# Shaping a minibinder to a WGR domain-containing protein

A protein surface that mixes hydrophobic side chains with lysines and arginines poses a double problem: a binder must cover the nonpolar groups while leaving the charges partnered or exposed to water. The largely helical site studied here, on a WGR domain-containing protein from Eubacteriales, was such a surface. All structures and binding outcomes below were computed, and none was measured.

Target sequence: MEKRILISKILLFRDKIERWRICINYISNADFVLGYGFDKDKKMWKVYENNERGLKYEEYFKSEEEALEKLYKKVKFCYRTIK

Starting 94-residue minibinder: SEEEKLAKKAEKIIKKILKLAKKGDDESFDEIMDILDSNPEVEELVLVKVVRKILKNDKSFKKKANKARKEVKGDKEALKSVNLYIDHAEEIMQ

The predicted pose of the binder on its target:
Amino acid sequence: MEKRILISKILLFRDKIERWRICINYISNADFVLGYGFDKDKKMWKVYENNERGLKYEEYFKSEEEALEKLYKKVKFCYRTIK
Amino acid sequence: SEEEKLAKKAEKIIKKILKLAKKGDDESFDEIMDILDSNPEVEELVLVKVVRKILKNDKSFKKKANKARKEVKGDKEALKSVNLYIDHAEEIMQ
Repeated sequence: MEKRILISKILLFRDKIERWRICINYISNADFVLGYGFDKDKKMWKVYENNERGLKYEEYFKSEEEALEKLYKKVKFCYRTIK
Repeated sequence: SEEEKLAKKAEKIIKKILKLAKKGDDESFDEIMDILDSNPEVEELVLVKVVRKILKNDKSFKKKANKARKEVKGDKEALKSVNLYIDHAEEIMQ
């Protein structure tokens, strides 16, 4: 699936998950973030979740596409949970 | 053929989703997502049209784009990335 379409699909949820912010292709230390980005030290694509206490979840993938698919699942789960 | 059967299924799903996207409320968005989740075999065939329709119906898109740029203000590489993805979404809407 084309990367640009995957990103746009994720961003359809941007204003539907209240306090949560979606970070596309960059690593943020802010609270309440669902994001992905390239980890230069591990040389892998990181998917992460920061709650009010910082980093809660991280998982690493060899490809950006795998990371985007995982981020989509996490964003969709967040949407389903806060409704 | 199997390919032809899948294309006909995708066409039915697109018609249903376009009606829901036209309504534009949260209930319709939930239903669109449920339909896509229940039909993974056609998702890739219909996704571009679905995303385009939802984006075109979103009257607050420009406000959201401006907010996204503000969130990365002062970070040159993050802003470049955000601008690229916003331009991409605008291309899809055309």

Binder helices 2 through 5 faced the target. Each step made two mutations in the running best and was compared with it.

## Step 1: L47Q+V48I

In binder helix 3, L47 lay against target M1, I5 and K9, and V48 against target I5. In silico, L47Q+V48I raised affinity for the target, and the variant became the running best.

Q47 still touched target I5 and K9 and now hydrogen-bonded to the lysine, while I48 stayed on I5. Binder E43 also gained a hydrogen bond to target Y72. Glutamine plausibly suited this border because its methylenes can pack while its amide accepts a hydrogen bond, although the mutations were not tested separately.

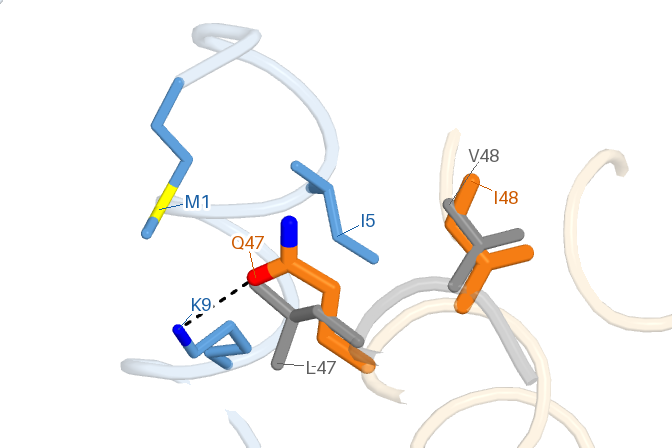
L47Q+V48I beside target M1, I5 and K9, with old side chains gray, new ones orange and target residues blue. Dashes in these pictures mark polar contacts in a single prediction; the text goes by what most predictions agree on, which may be fewer bonds.

## Step 2: E44F+A89V

E44 in helix 3 had no persistent target contact, and A89 in helix 5 only grazed target S8. The sequence containing E44F+A89V was predicted to bind much more loosely and was dropped.

No reliable binding arrangement emerged. The sparse original contacts did not explain so large a loss, though added bulk may have disturbed helix packing.

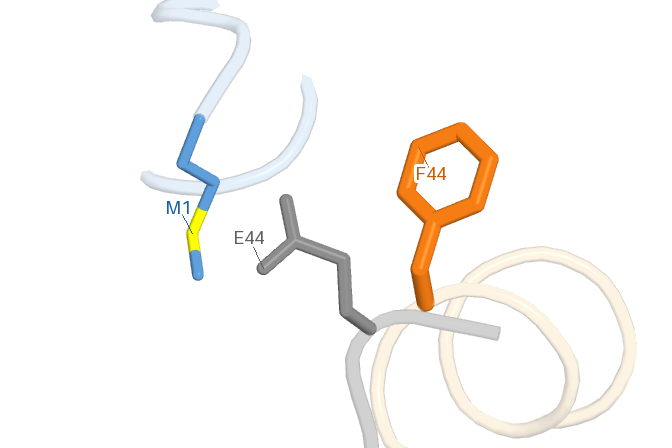
E44F near target M1, with the variant laid onto the earlier design's pose.

## Step 3: M33I+E77D

M33 in helix 2 rested on target F13, while E77 in helix 5 had no lasting partner on the target. Relative to the running best, predicted binding improved with M33I+E77D, and both mutations were carried forward.

I33 kept the contact with target F13. D77 merely brushed target Y26, against which binder S81 now packed, while binder Y85 left target I7. Isoleucine may have offered the aromatic ring a less flexible partner than methionine, but the contacts did not show which mutation helped.

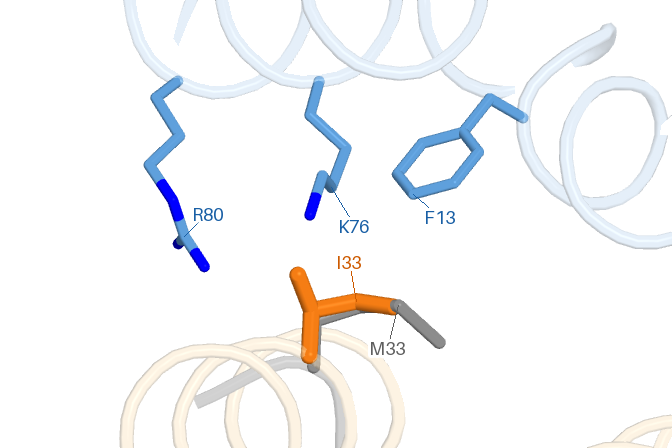
M33I with target F13, K76 and R80.

## Step 4: D30E+A89Y

D30 in helix 2 both touched and hydrogen-bonded to target Y79, and A89 lay at the fringe of target S8. In silico, D30E+A89Y sharply lowered affinity, so the pair was discarded.

E30 still touched the target tyrosine but lost the hydrogen bond, and Y89 found no stable partner. Binder D37 exchanged its salt bridge to target R80 for one to K9. The extra methylene may have misplaced the carboxylate, though position 89 had now been enlarged in two unfavorable variants.

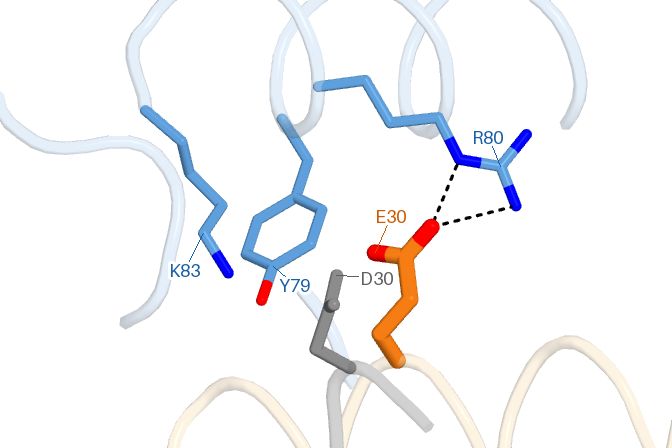
D30E with target Y79, R80 and K83.

## Step 5: Q47F+I54V

In helix 3, Q47 packed against target I5 and K9 and hydrogen-bonded to the latter, while I54 touched target L12. The sequence containing Q47F+I54V bound far more loosely in the model and was set aside.

The binder shifted. F47 contacted target I5, S8 and K9 but could not replace the hydrogen bond, and the shorter V54 lost target L12. The ring's added surface apparently did not offset these losses.

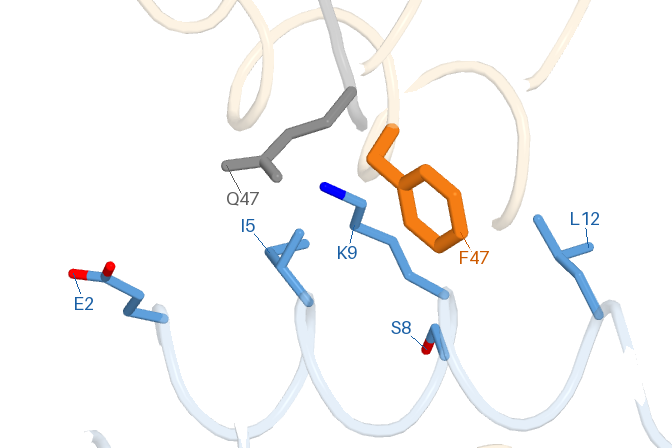
Q47F with target E2, I5, S8, K9 and L12.

## Step 6: D34S+H88N

D34 in helix 2 formed a salt bridge with target R80, and H88 in helix 5 leaned on target R4. With D34S+H88N, predicted binding persisted essentially unchanged, and the running best was retained.

S34 made no regular contact, while N88 still lay against target R4. The lost bridge was probably dispensable because binder D37 also paired with target R80.

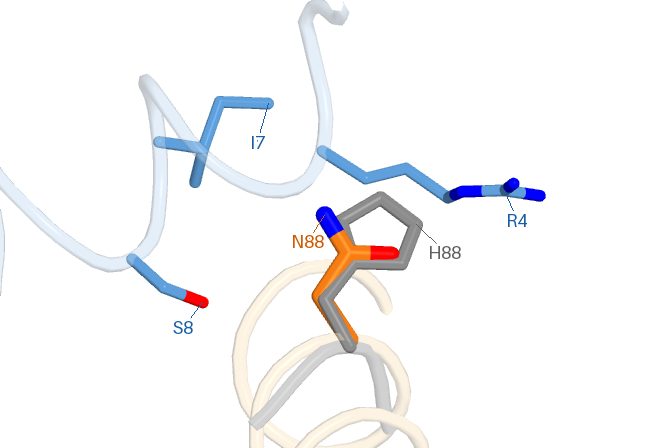
H88N with target R4, I7 and S8.

## Step 7: L55M+A78M

L55 in helix 3 contacted target L12, and A78 in helix 5 sat against target Y26. In silico, L55M+A78M greatly lowered affinity, and neither mutation was kept.

The binder moved, with M55 losing its hold and M78 lying against target R21 and C23 instead. Methionine preserved hydrophobicity but not shape, and it may have been too long for the space alanine had filled.

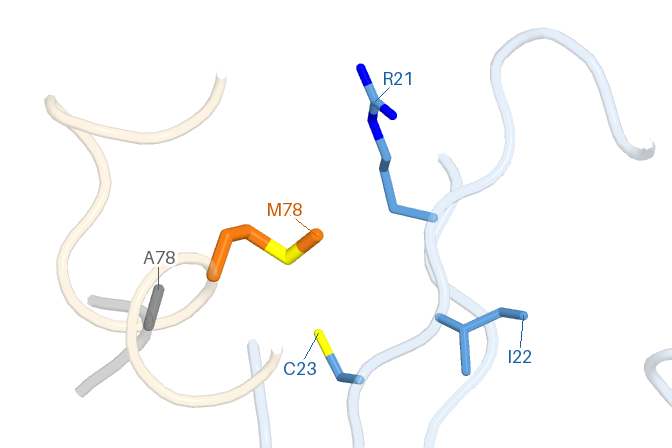
A78M with target R21, I22 and C23, the old binder laid onto the new pose.

## Step 8: E43M+I48H

In helix 3, E43 paired with target K9 and hydrogen-bonded to target Y72, while I48 covered target M1 and I5. The sequence containing E43M+I48H was expected to bind much more loosely and was not pursued.

M43 touched target K9 without balancing its charge, and H48 made no sustained contact. Binder Q47 also lost its hydrogen bond to that lysine. The pair probably mismatched both surfaces, putting a nonpolar group beside a charge and a polar ring beside hydrocarbon.

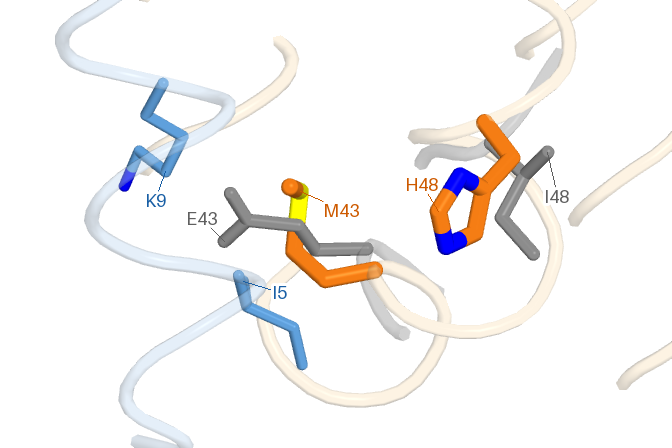
E43M+I48H with target I5 and K9, the old binder laid onto the new pose.

## Step 9: A68M+Y85N

A68 in helix 4 just reached target R14, and Y85 in helix 5 packed against target L11 and I24. Relative to the running best, predicted binding deteriorated severely with A68M+Y85N, which was discarded.

In a displaced complex, M68 met target R21, and N85 hydrogen-bonded to the backbone of target I22 and I24. Such bonds largely replace bonds to water, so they may have been poor compensation for the aromatic ring's packing.

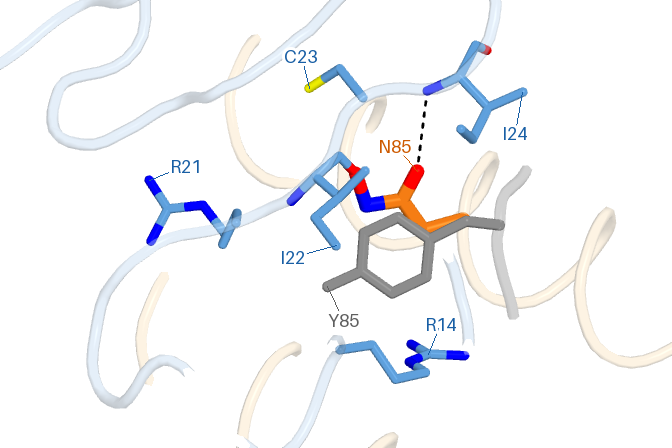
Y85N with target R14, R21, I22, C23 and I24, the old binder laid onto the new pose.

## Step 10: F29D+D37E

In helix 2, F29 nestled among target L12, F13, K16 and Y79, and D37 bridged target K76 and R80. In silico, F29D+D37E lowered affinity drastically and was dropped.

The complex could not be modelled with confidence. Placing a carboxylate in a largely hydrophobic pocket was the likelier cause, although lengthening the acid at position 37 could have contributed.

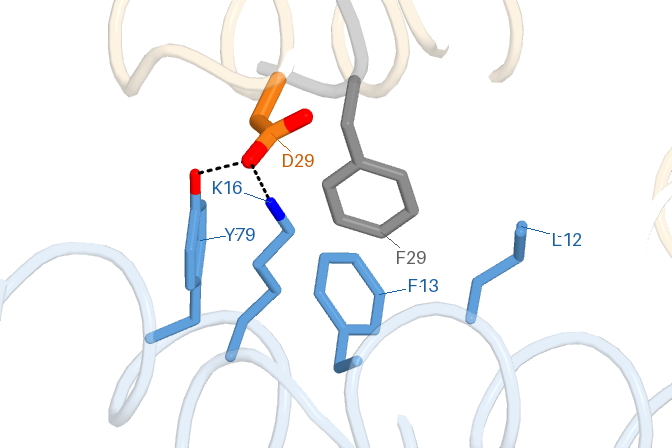
F29D with target L12, F13, K16 and Y79.

## Step 11: F29H+D34S

F29 again began in its pocket of target L12, F13, K16 and Y79, with D34 paired to target R80. The sequence containing F29H+D34S was predicted to bind far more loosely and was also dropped.

No dependable pose was found. Because D34S had been tolerated in step 6, suspicion fell on F29H. Histidine is aromatic, but it was probably too small and polar to replace phenylalanine.

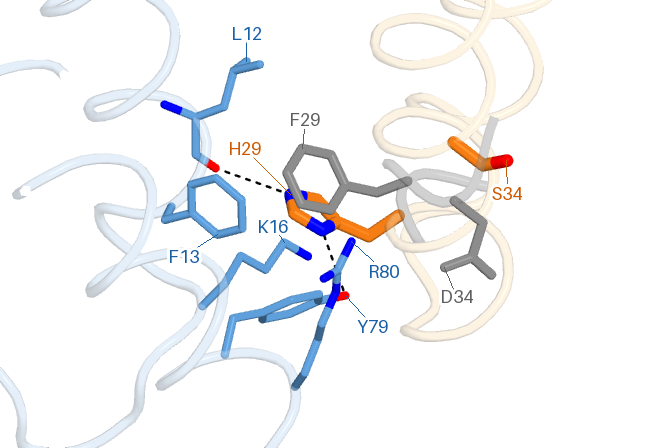
F29H+D34S with target L12, F13, K16, Y79 and R80.

## Step 12: D37Q+Q47E

D37 formed salt bridges with target K76 and R80, while Q47 lay on target I5 and K9, hydrogen-bonding to the lysine. With D37Q+Q47E, computed binding deteriorated greatly, so the running best stood.

Q37 only packed against target R80, and E47 had no steady partner despite the nearby lysine. The binder's net charge was unchanged, suggesting that placement mattered: an acid left a basic cluster and appeared beside hydrophobic target I5.

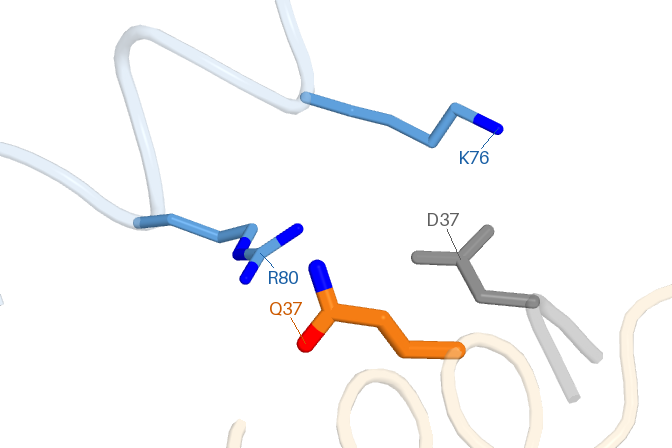
D37Q with target K76 and R80.

## Step 13: I33L+I48V

I33 rested on target F13, and I48 on target M1 and I5. In silico, I33L+I48V did not appreciably alter affinity, and the isoleucines stayed.

L33 reached target Y79 and R80 as well as F13, whereas V48 touched only target I5. Both positions seemed to accept similar aliphatic residues, although a gain at one could have masked a loss at the other.

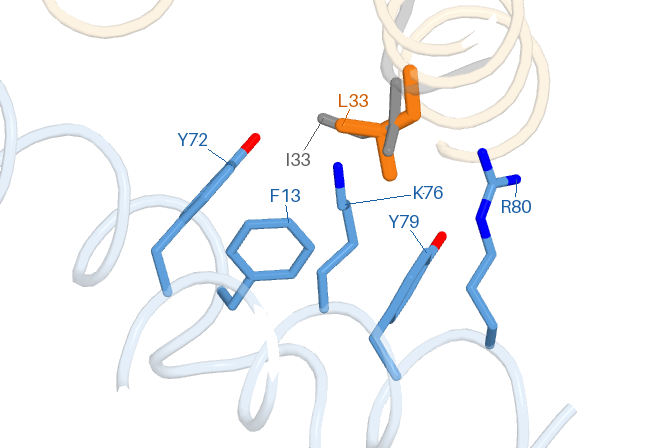
I33L with target F13, Y72, K76, Y79 and R80.

## Step 14: D30N+E91N

D30 touched and hydrogen-bonded to target Y79, and E91 in helix 5 formed a salt bridge with target R4. The sequence containing D30N+E91N bound much more loosely in the model and was set aside.

The binder repositioned, N30 hydrogen-bonded to target R80 instead, and N91 lost contact. Removing acids at separate edges of a basic site may have loosened the whole arrangement.

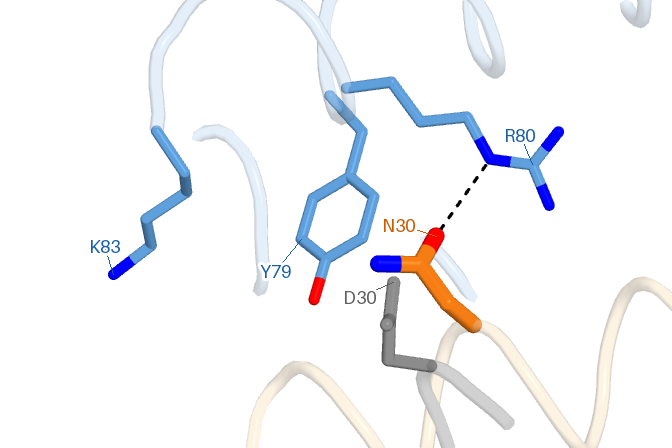
D30N with target Y79, R80 and K83.

## Step 15: D30T+E43D

D30 engaged target Y79 through packing and a hydrogen bond, while E43 linked target K9 and Y72. Relative to the running best, predicted binding persisted at about the same level with D30T+E43D, which was not adopted.

T30 preserved both interactions with target Y79. D43 kept the bridge to target K9 but lost the bond to Y72. Together with the glutamate and asparagine variants, this suggested that hydrogen bonding to target Y79 mattered more at position 30 than charge.

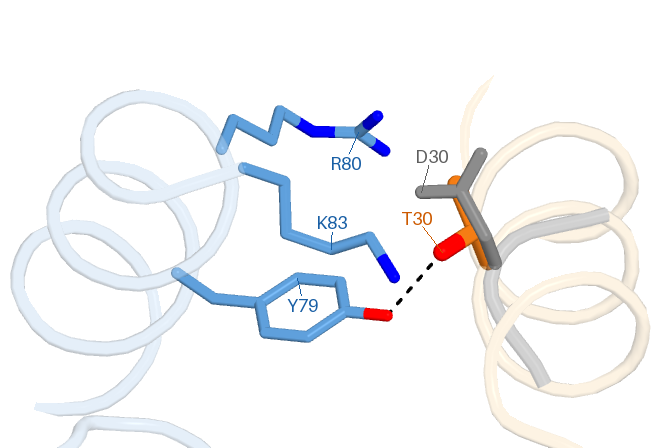
D30T with target Y79, R80 and K83.

## Step 16: V51E+H88D

V51 in helix 3 packed against target I5 and K9, and H88 against target R4. In silico, V51E+H88D lowered affinity steeply, and the pair was discarded.

The pose changed, with E51 hydrogen-bonding to target S8 and D88 scarcely reaching target R4. Neither acid formed a salt bridge. Since position 88 had tolerated asparagine, charge at the nonpolar position 51 was the likelier problem, though aspartate was not cleared.

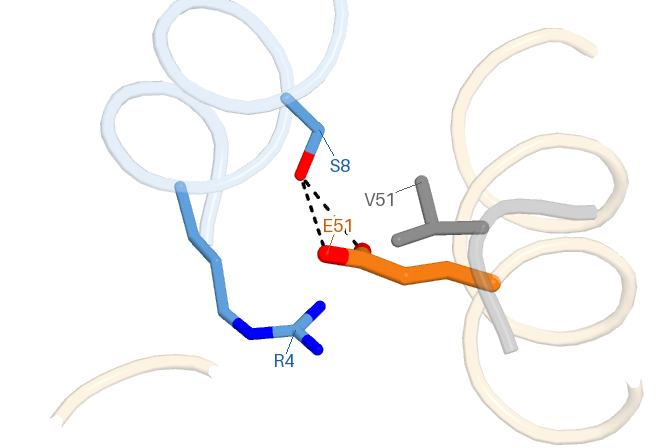
V51E with target R4 and S8, the old binder laid onto the new pose.

## Step 17: Q47P+K64L

Q47 contacted target I5 and hydrogen-bonded to target K9, while K64 in helix 4 paired with target D15. The sequence containing Q47P+K64L was predicted to bind far more loosely and was not kept.

The binder shifted, and neither new residue held a contact. Proline lacks a backbone amide hydrogen and may have distorted helix 3, while leucine could not replace the salt bridge.

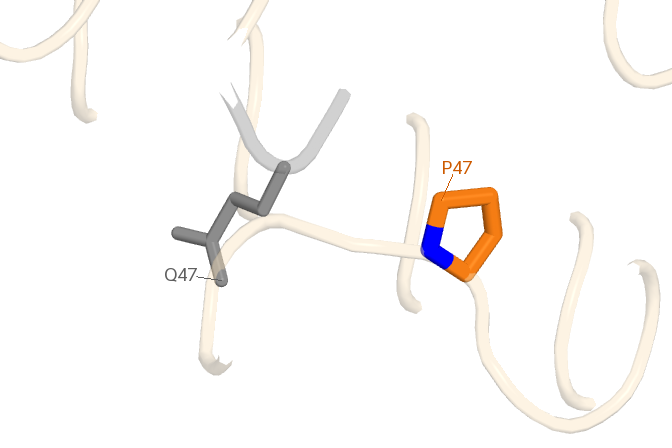
Q47P, with the old binder laid onto the new pose and no target residue close enough to draw.

## What the target favored

The best design overall came from step 3 and carried M33I+L47Q+V48I+E77D. Its modelled interface was confident, and its predicted binding was far better than the starting design's.

Final sequence: SEEEKLAKKAEKIIKKILKLAKKGDDESFDEIIDILDSNPEVEELVQIKVVRKILKNDKSFKKKANKARKEVKGDKDALKSVNLYIDHAEEIMQ

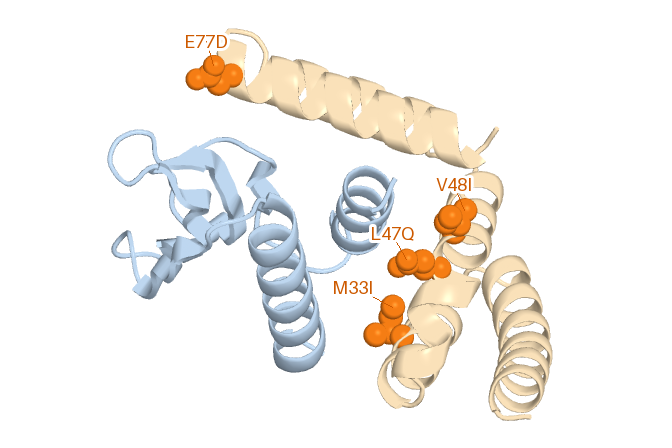
The final complex, with the target pale blue, the binder pale orange and side chains differing from the start as orange spheres.

Because mutations came in pairs, preferences at single positions remained inferences. The predictions favored a hydrophobic center: phenylalanine at binder position 29 among target L12, F13, K16 and Y79, isoleucine or leucine at 33 on target F13, and branched aliphatic residues at 48, 51, 54 and 55 along target I5 and L12. A large ring at 85 covered target L11 and I24.

Around this center, they favored aspartate at 37 for target K76 and R80, an acid at 43 and glutamine at 47 for target K9, and aspartate or threonine at 30 for target Y79. Binder K64 and E91 appeared worth keeping opposite target D15 and R4, while positions 34 and 88 tolerated small neutral polar residues.

The predictions disfavored polar or charged replacements at binder positions 29, 48, 51 and 85, extra bulk at alanines 68, 78 and 89, and proline within helix 3.